The target was the type I-E CRISPR-associated protein Cas6/Cse3/CasE from Actinomycetes.

Target sequence: MNAWLVQIHVDERHREARRELADVDRLHKILMKLLPDDLGDDARALAGLLFRVEQRAAATRLLVQTRLEPDLRRLPVGYARADVRPLGPFLEKLAAGACVHYRITANPVKRGGRHAGAQSGKIIPLRGADADAWWSRRAADCGLALRTLVGTPLDDVTGGRDGGGRVRHALTRFDGVGVIVDPDAARRAVLDGVGRAKSYGAGLLSLAPLAAGR

Starting minibinder sequence: KPKFDKAKEFYSKDSPFYFQFPAALIGLNPDDPDWQEEFVKELVDDGFTEENAKKLVRQLKEVRDA

All structures and changes in binding described here were predicted by computer, and none was measured in the lab.

## Round 1: positions 20 and 52

The binder received tyrosine in place of Gln20 and phenylalanine in place of Asn52. Gln20, in helix 2, had touched target Leu5, Leu63 and Ser206 and hydrogen-bonded to the Leu207 backbone, while Asn52, in helix 5, had rested on target Val150.

The modelled interface deteriorated, and the starting design remained the reference, the best design so far and the base for further mutations. The variant could not be placed on the target with confidence. Bulky rings may fit poorly where these amides sat, but neither mutation could be blamed alone.

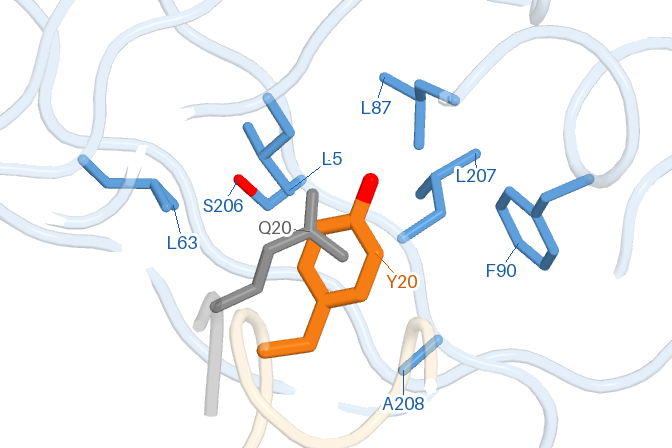
Tyrosine (orange) in place of binder Gln20 (gray), with target residues including Leu5, Ser206 and Leu207 in blue. Here and below, any dashes link polar atoms that lie close in one sampled model; the text follows the consensus of the predictions, so the two can differ.

## Round 2: position 56

Helix 5 took tyrosine in place of Leu56, which had contacted target Val150.

This was computed to be highly favorable, and the variant became the reference. Tyr56 kept the Val150 contact, extended to target Asp175 and Gly176, and hydrogen-bonded to target His101. The broad ring probably covered these strands better than leucine, since glycine leaves backbone exposed for a flat side chain to lie against.

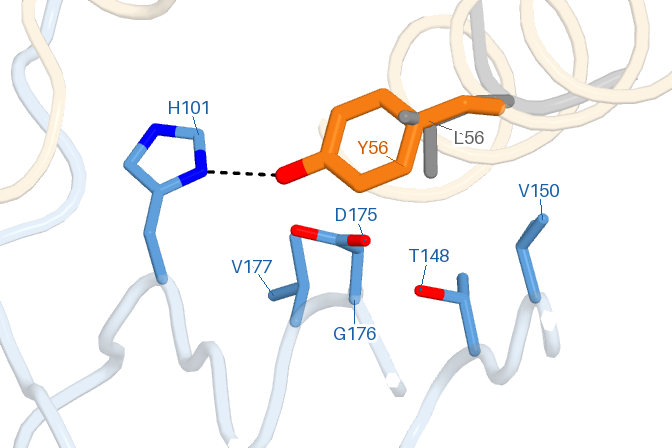
Tyrosine in place of binder Leu56, near target His101, Val150, Asp175 and Gly176.

## Round 3: position 21

Next came aspartate in place of Phe21, a binder loop residue that lay across target His101, Tyr102, Arg103, Ser206, Leu207 and Ala208.

The modelled interface deteriorated sharply, and the mutation was dropped. Of that patch, Asp21 reached only His101. A short carboxylate is costly to bury and presumably could not replace the ring's packing, even with target Arg103 nearby.

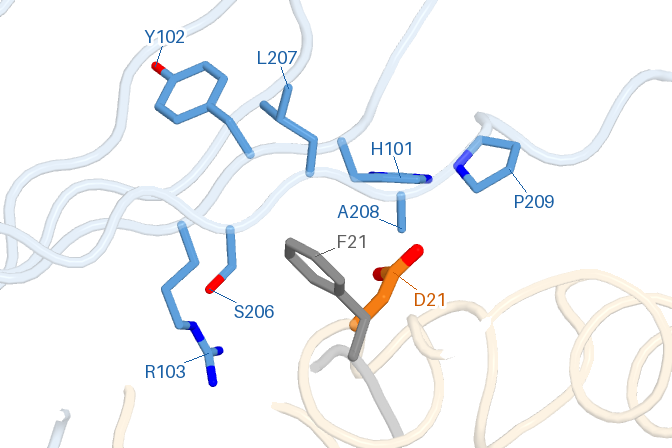
Aspartate in place of binder Phe21, with target His101 to Arg103 and Ser206 to Pro209.

## Round 4: positions 11 and 15

One binder loop carried phenylalanine in place of Tyr11 and asparagine in place of Ser15. Tyr11 had hydrogen-bonded to the backbone of target Pro209, and Ser15 had grazed target Arg85.

The pair was computed to be unfavorable and was set aside. Neither new residue held a steady contact. Phenylalanine lacks tyrosine's hydroxyl, so the lost hydrogen bond was a plausible cause, although Asn15 may have contributed.

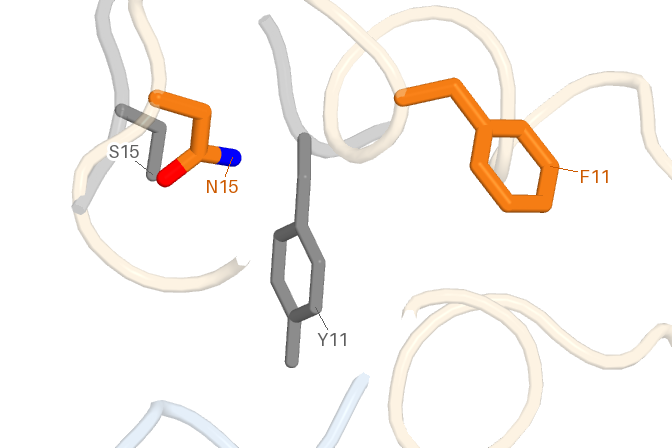
Phenylalanine in place of Tyr11 and asparagine in place of Ser15, with the old binder overlaid on the new pose.

## Round 5: positions 19 and 56

This round put glutamine in place of Phe19 and serine in place of Tyr56. From helix 2, Phe19 had nestled among target Leu5, Gln7, Asp83, Val84 and Arg85. Tyr56 had engaged target His101, Val150, Asp175 and Gly176.

The modelled interface deteriorated severely, so the reference stood. No reliable arrangement of the complex emerged. Exchanging two well-packed rings for smaller polar groups probably weakened two anchors at once, in unknown proportions.

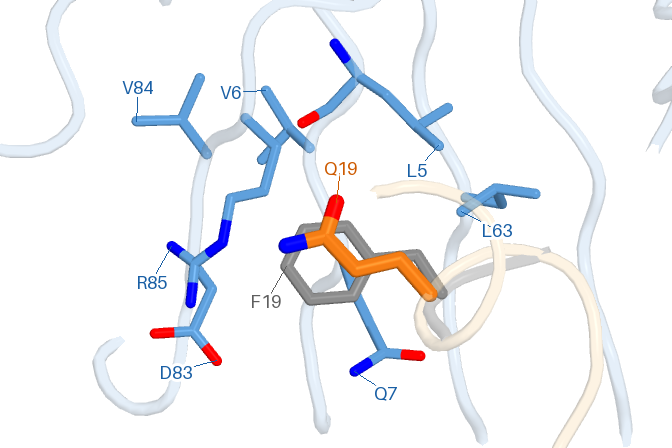
Glutamine in place of binder Phe19, near target Leu5, Gln7 and Asp83 to Arg85.

## Round 6: positions 47 and 48

The loop after helix 4 received glutamine in place of Gly47 and alanine in place of Phe48. Gly47 had brushed target Gln55, Thr152 and Arg173, while Phe48 had leaned on target Val150 and Asp175.

Computed to be strongly unfavorable, the pair was discarded. Gln47 made only glancing contacts and Ala48 no steady ones. Losing the ring may have left a gap, and replacing flexible glycine may also have strained the loop.

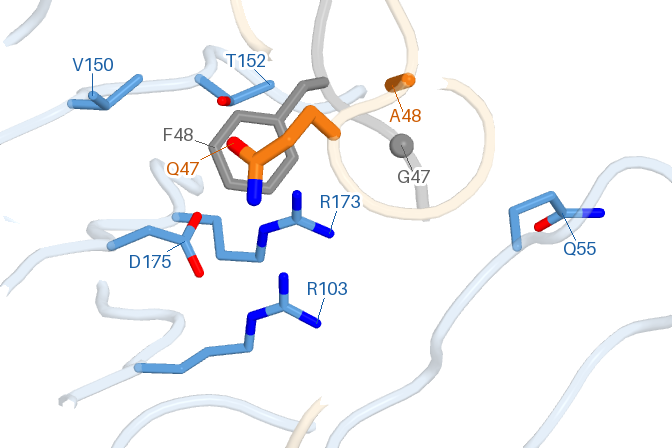
Glutamine in place of binder Gly47 and alanine in place of Phe48, near target Val150, Arg173 and Asp175.

## Round 7: position 39

Helix 4 took leucine in place of Phe39, which had no steady contact with the target.

The modelled interface improved, and Leu39 joined Tyr56 in the reference. Leucine made no steady contact either, and some polar interactions disappeared, including the hydrogen bond from binder Tyr56 to target His101. The contacts did not explain the gain; altered packing within the binder was one possibility.

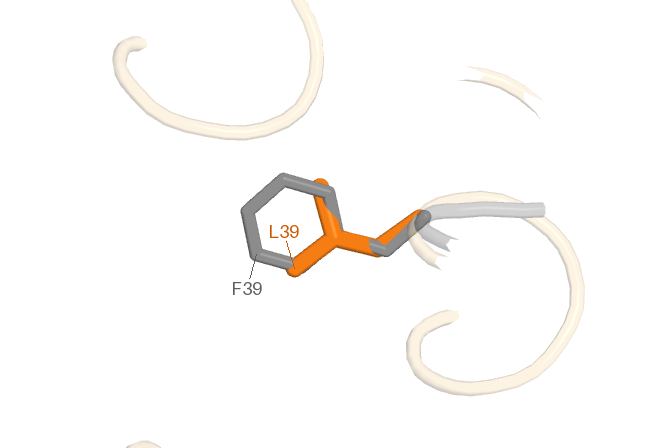
Leucine in place of binder Phe39, with no target residue near enough to draw.

## Round 8: position 48

The mutation was lysine in place of Phe48, the loop ring lying against target Val150 and Asp175.

It was computed to be very unfavorable and was not kept. Lys48 retained both contacts and formed a salt bridge with Asp175, but its charge sat close to target Arg103 and Arg173. Repulsion and loss of the ring probably outweighed the bridge: a charge has to suit its whole neighborhood.

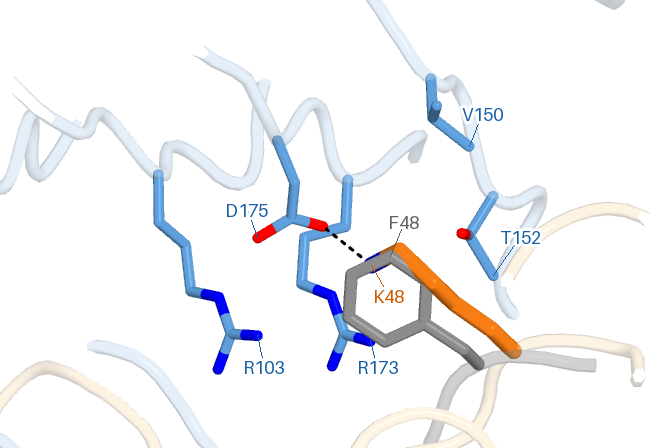
Lysine in place of binder Phe48, among target Arg103, Val150, Arg173 and Asp175.

## Round 9: positions 22 and 59

The binder carried alanine in place of both Pro22 and Gln59. Pro22, in a loop, had lightly touched target Arg103, and Gln59, in helix 5, had met target Thr148.

The modelled interface deteriorated greatly, and neither mutation was retained. The binder's placement was too uncertain for contacts to be read. Proline may have braced the loop bearing Phe21, or the glutamine contact may have mattered.

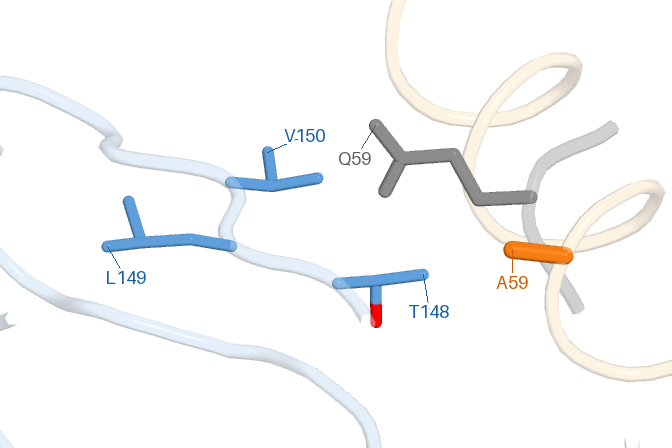
Alanine in place of binder Gln59, beside target Thr148, Leu149 and Val150.

## Round 10: positions 15 and 45

This variant had glutamine in place of Ser15 and glutamate in place of Asp45. Ser15 had skimmed target Arg85, while Asp45, in helix 4, had shared a backbone hydrogen bond with target Ala57.

The modelled interface was about as good as before, and the reference stayed. The Gln15 backbone bonded to target Arg85, whereas Glu45 only grazed target Arg56 and Ala57. Hydrogen bonds came and went elsewhere too, perhaps cancelling out.

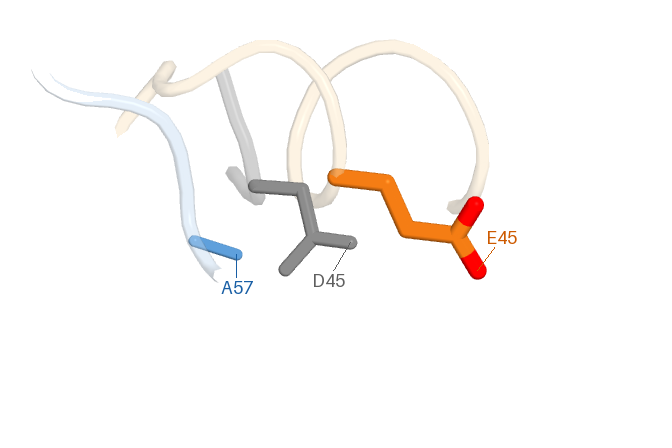
Glutamate in place of binder Asp45, beside target Ala57.

## Round 11: position 64

Near the end of helix 5 came leucine in place of Arg64, which had just reached target Leu210.

The mutation was computed to be neutral and was not carried forward. Leu64 brushed target Ala212, and binder Gln59 gained a hydrogen bond to the target Leu149 backbone. Position 64 seemed too peripheral for its charge to matter much.

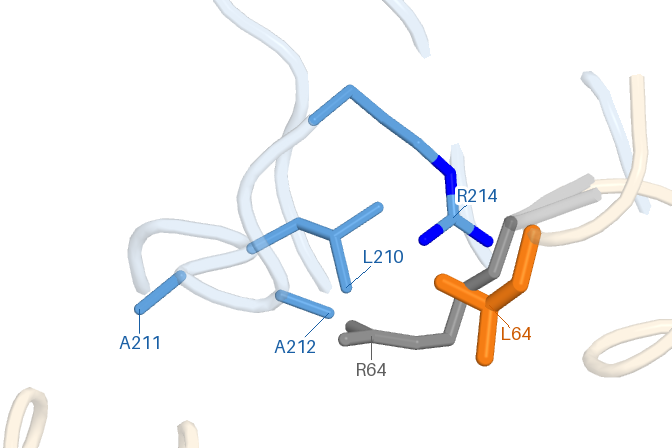
Leucine in place of binder Arg64, near target Leu210, Ala211, Ala212 and Arg214.

## Round 12: position 8

Helix 1 received glutamate in place of Lys8, a residue with no lasting target contact.

The modelled interface held level, leaving the reference as it was. Glu8 found no partner either, which probably explained why the charge reversal was tolerated.

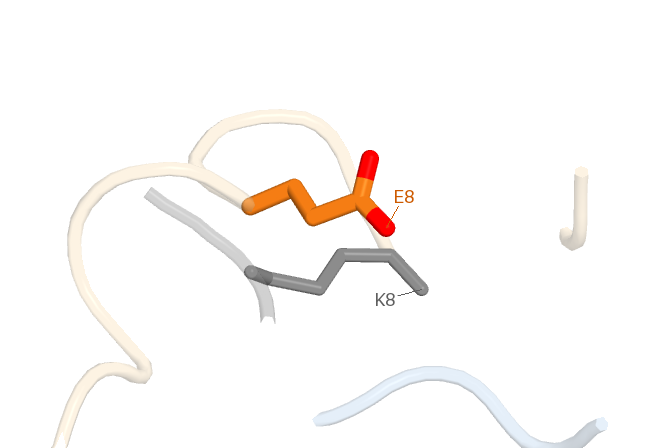
Glutamate in place of Lys8, with the old binder superimposed on the new pose.

## Round 13: position 56

The binder took phenylalanine in place of Tyr56, which in this reference lay on target Val150, Asp175 and Gly176.

The computed effect was negligible, and tyrosine stayed. Phe56 still covered Val150 and Asp175. This suggested that the aromatic ring, more than the hydroxyl, lay behind the gain in round 2.

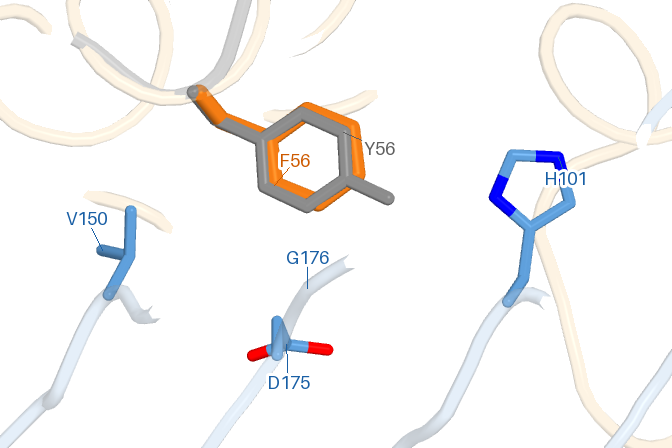
Phenylalanine in place of binder Tyr56, with target His101, Val150, Asp175 and Gly176.

## Round 14: positions 13 and 25

Arginine in place of Lys13 was paired with phenylalanine in place of Leu25. The loop lysine had made marginal contact with target Arg85, and Leu25, in helix 3, had sat against target His101.

Together they were computed to be highly unfavorable, and both were dropped. The Arg13 backbone hydrogen-bonded to Arg85, but Phe25 scarcely met His101. The ring may have been too bulky for leucine's niche, though it was not tested alone.

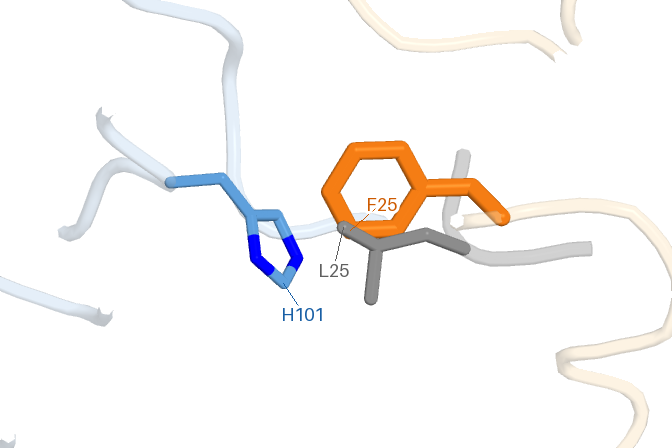
Phenylalanine in place of binder Leu25, next to target His101.

## Round 15: positions 17 and 64

Alanine in place of Phe17 was paired with leucine in place of Arg64. Phe17, in helix 2, had contacted target Phe90, Ala208 and Pro209, and Arg64 had skirted target Leu210.

The modelled interface improved, and both mutations entered the reference. Ala17 kept only the Phe90 contact, but binder Tyr11 and Pro16 now also settled against that target ring. Leu64 lay loosely by target Leu210, Ala212 and Gly213. Since Leu64 alone had been neutral, the gain probably came from Ala17 or from the combination. A smaller side chain may have let its neighbors close in.

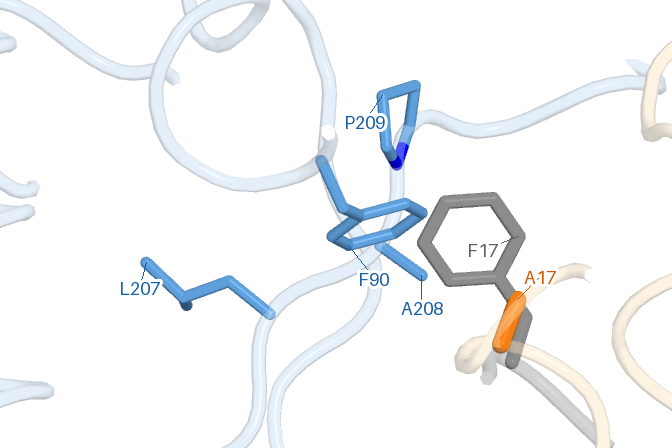
Alanine in place of binder Phe17, near target Phe90, Leu207, Ala208 and Pro209.

## Round 16: position 26

Helix 3 carried leucine in place of Ile26, which had faint contacts with target His101 and Ala211.

The modelled interface neither improved nor deteriorated appreciably, so isoleucine remained. Leu26 grazed the same residues plus target Ala208. Such a loose fit apparently accommodated either isomer.

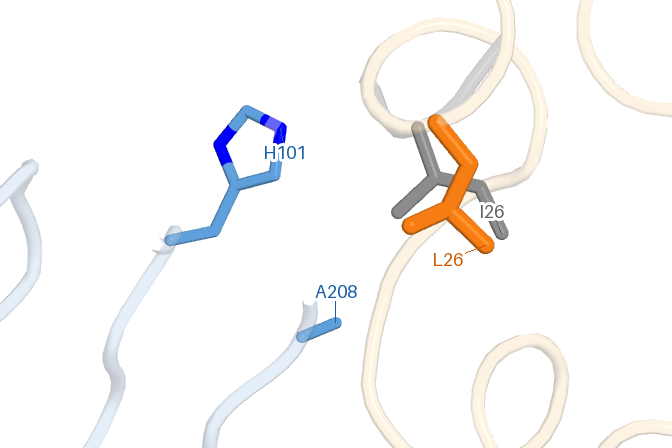
Leucine in place of binder Ile26, near target His101 and Ala208.

## Round 17: position 47

The mutation was asparagine in place of Gly47, the loop residue at the fringe of target Gln55 and Arg173.

It was computed to make little difference and was not adopted. Asn47 rested on target Leu154, while binder Asp46 lost its salt bridges to target Arg56 and Arg103 but escaped the like charge of target Glu54. These shifts may have balanced. Glycine thus seemed dispensable, hinting that losing Phe48 had mattered more in round 6.

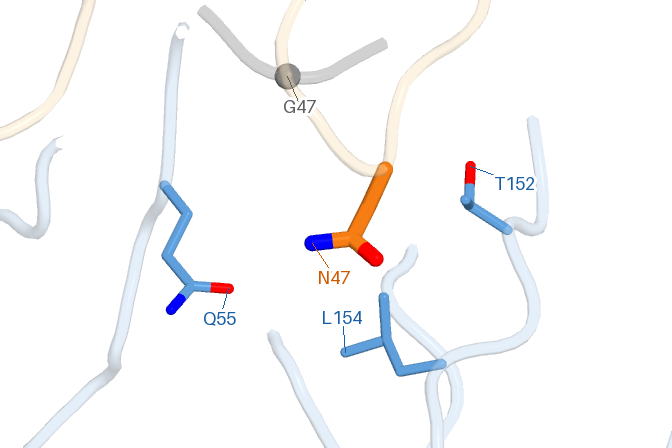
Asparagine in place of Gly47, with the old binder laid over the new pose near target Gln55, Thr152 and Leu154.

## Round 18: positions 21 and 64

The binder received valine in place of Phe21 and threonine in place of Leu64. Phe21 had spanned target His101 to Arg103 and Ser206 to Ala208, whereas Leu64 had only brushed the target's tail.

The pair was computed to be unfavorable, and the reference held. Val21 reached only target Ala208, and Thr64 had no steady partner. Read alongside round 3, this suggested that position 21 needed size as well as hydrophobicity, although a cost from Thr64 could not be excluded.

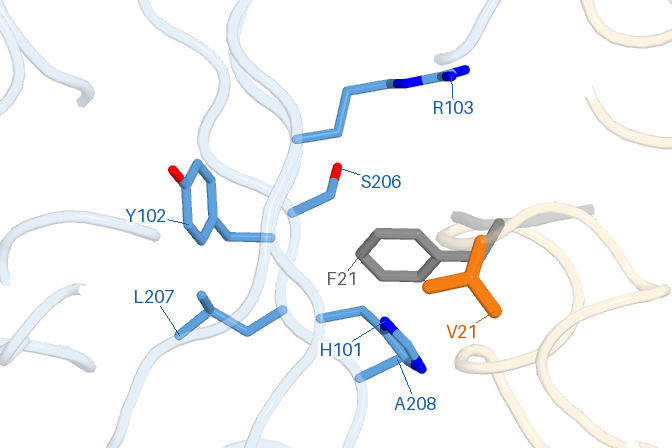
Valine in place of binder Phe21, facing target His101 to Arg103 and Ser206 to Ala208.

## What the predictions favored

The best design came from round 15, and its confidently modelled interface was much improved over the start. It carried alanine in place of Phe17, leucine in place of Phe39, tyrosine in place of Leu56 and leucine in place of Arg64.

Final sequence: KPKFDKAKEFYSKDSPAYFQFPAALIGLNPDDPDWQEELVKELVDDGFTEENAKKYVRQLKEVLDA

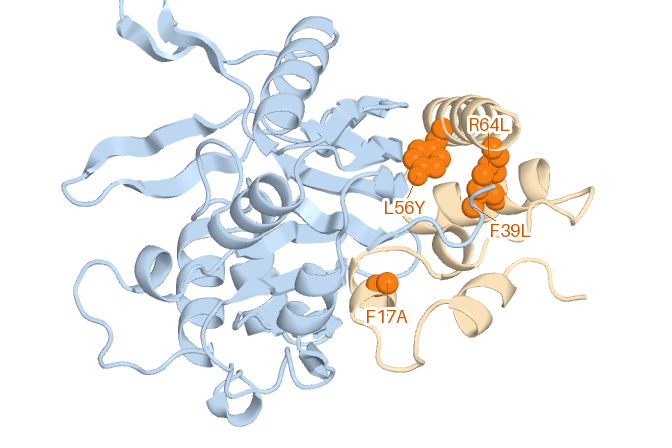
The final complex, with the target pale blue, the binder pale orange and the side chains that differ from the start as orange spheres.

The predictions favored aromatic rings laid against the target's strands: binder Phe21 across the His101 and Ser206 segments, Phe48 by target Asp175, and tyrosine or phenylalanine at position 56 over target Val150. Binder Phe19, between target Leu5 and Val84, appeared to be another anchor, though it was never changed alone.

Around these rings, the favored design had a small residue at position 17 beside target Phe90, leucine at 25 against target His101, and leucine at 39 away from the interface. Binder Tyr11, Gln20, Asn52 and Gln59 supplied hydrogen bonds to the target backbone. Apart from Leu39, support for these choices came from paired mutations.

The predictions argued against shrinking the anchoring rings, placing an acid at position 21, or bringing a positive charge near target Arg103 and Arg173. Extra bulk at positions 20, 25 and 52 and removal of Pro22 were also suspect, while binder positions 8, 26, 47 and 64 each tolerated a substitution with little change in predicted binding.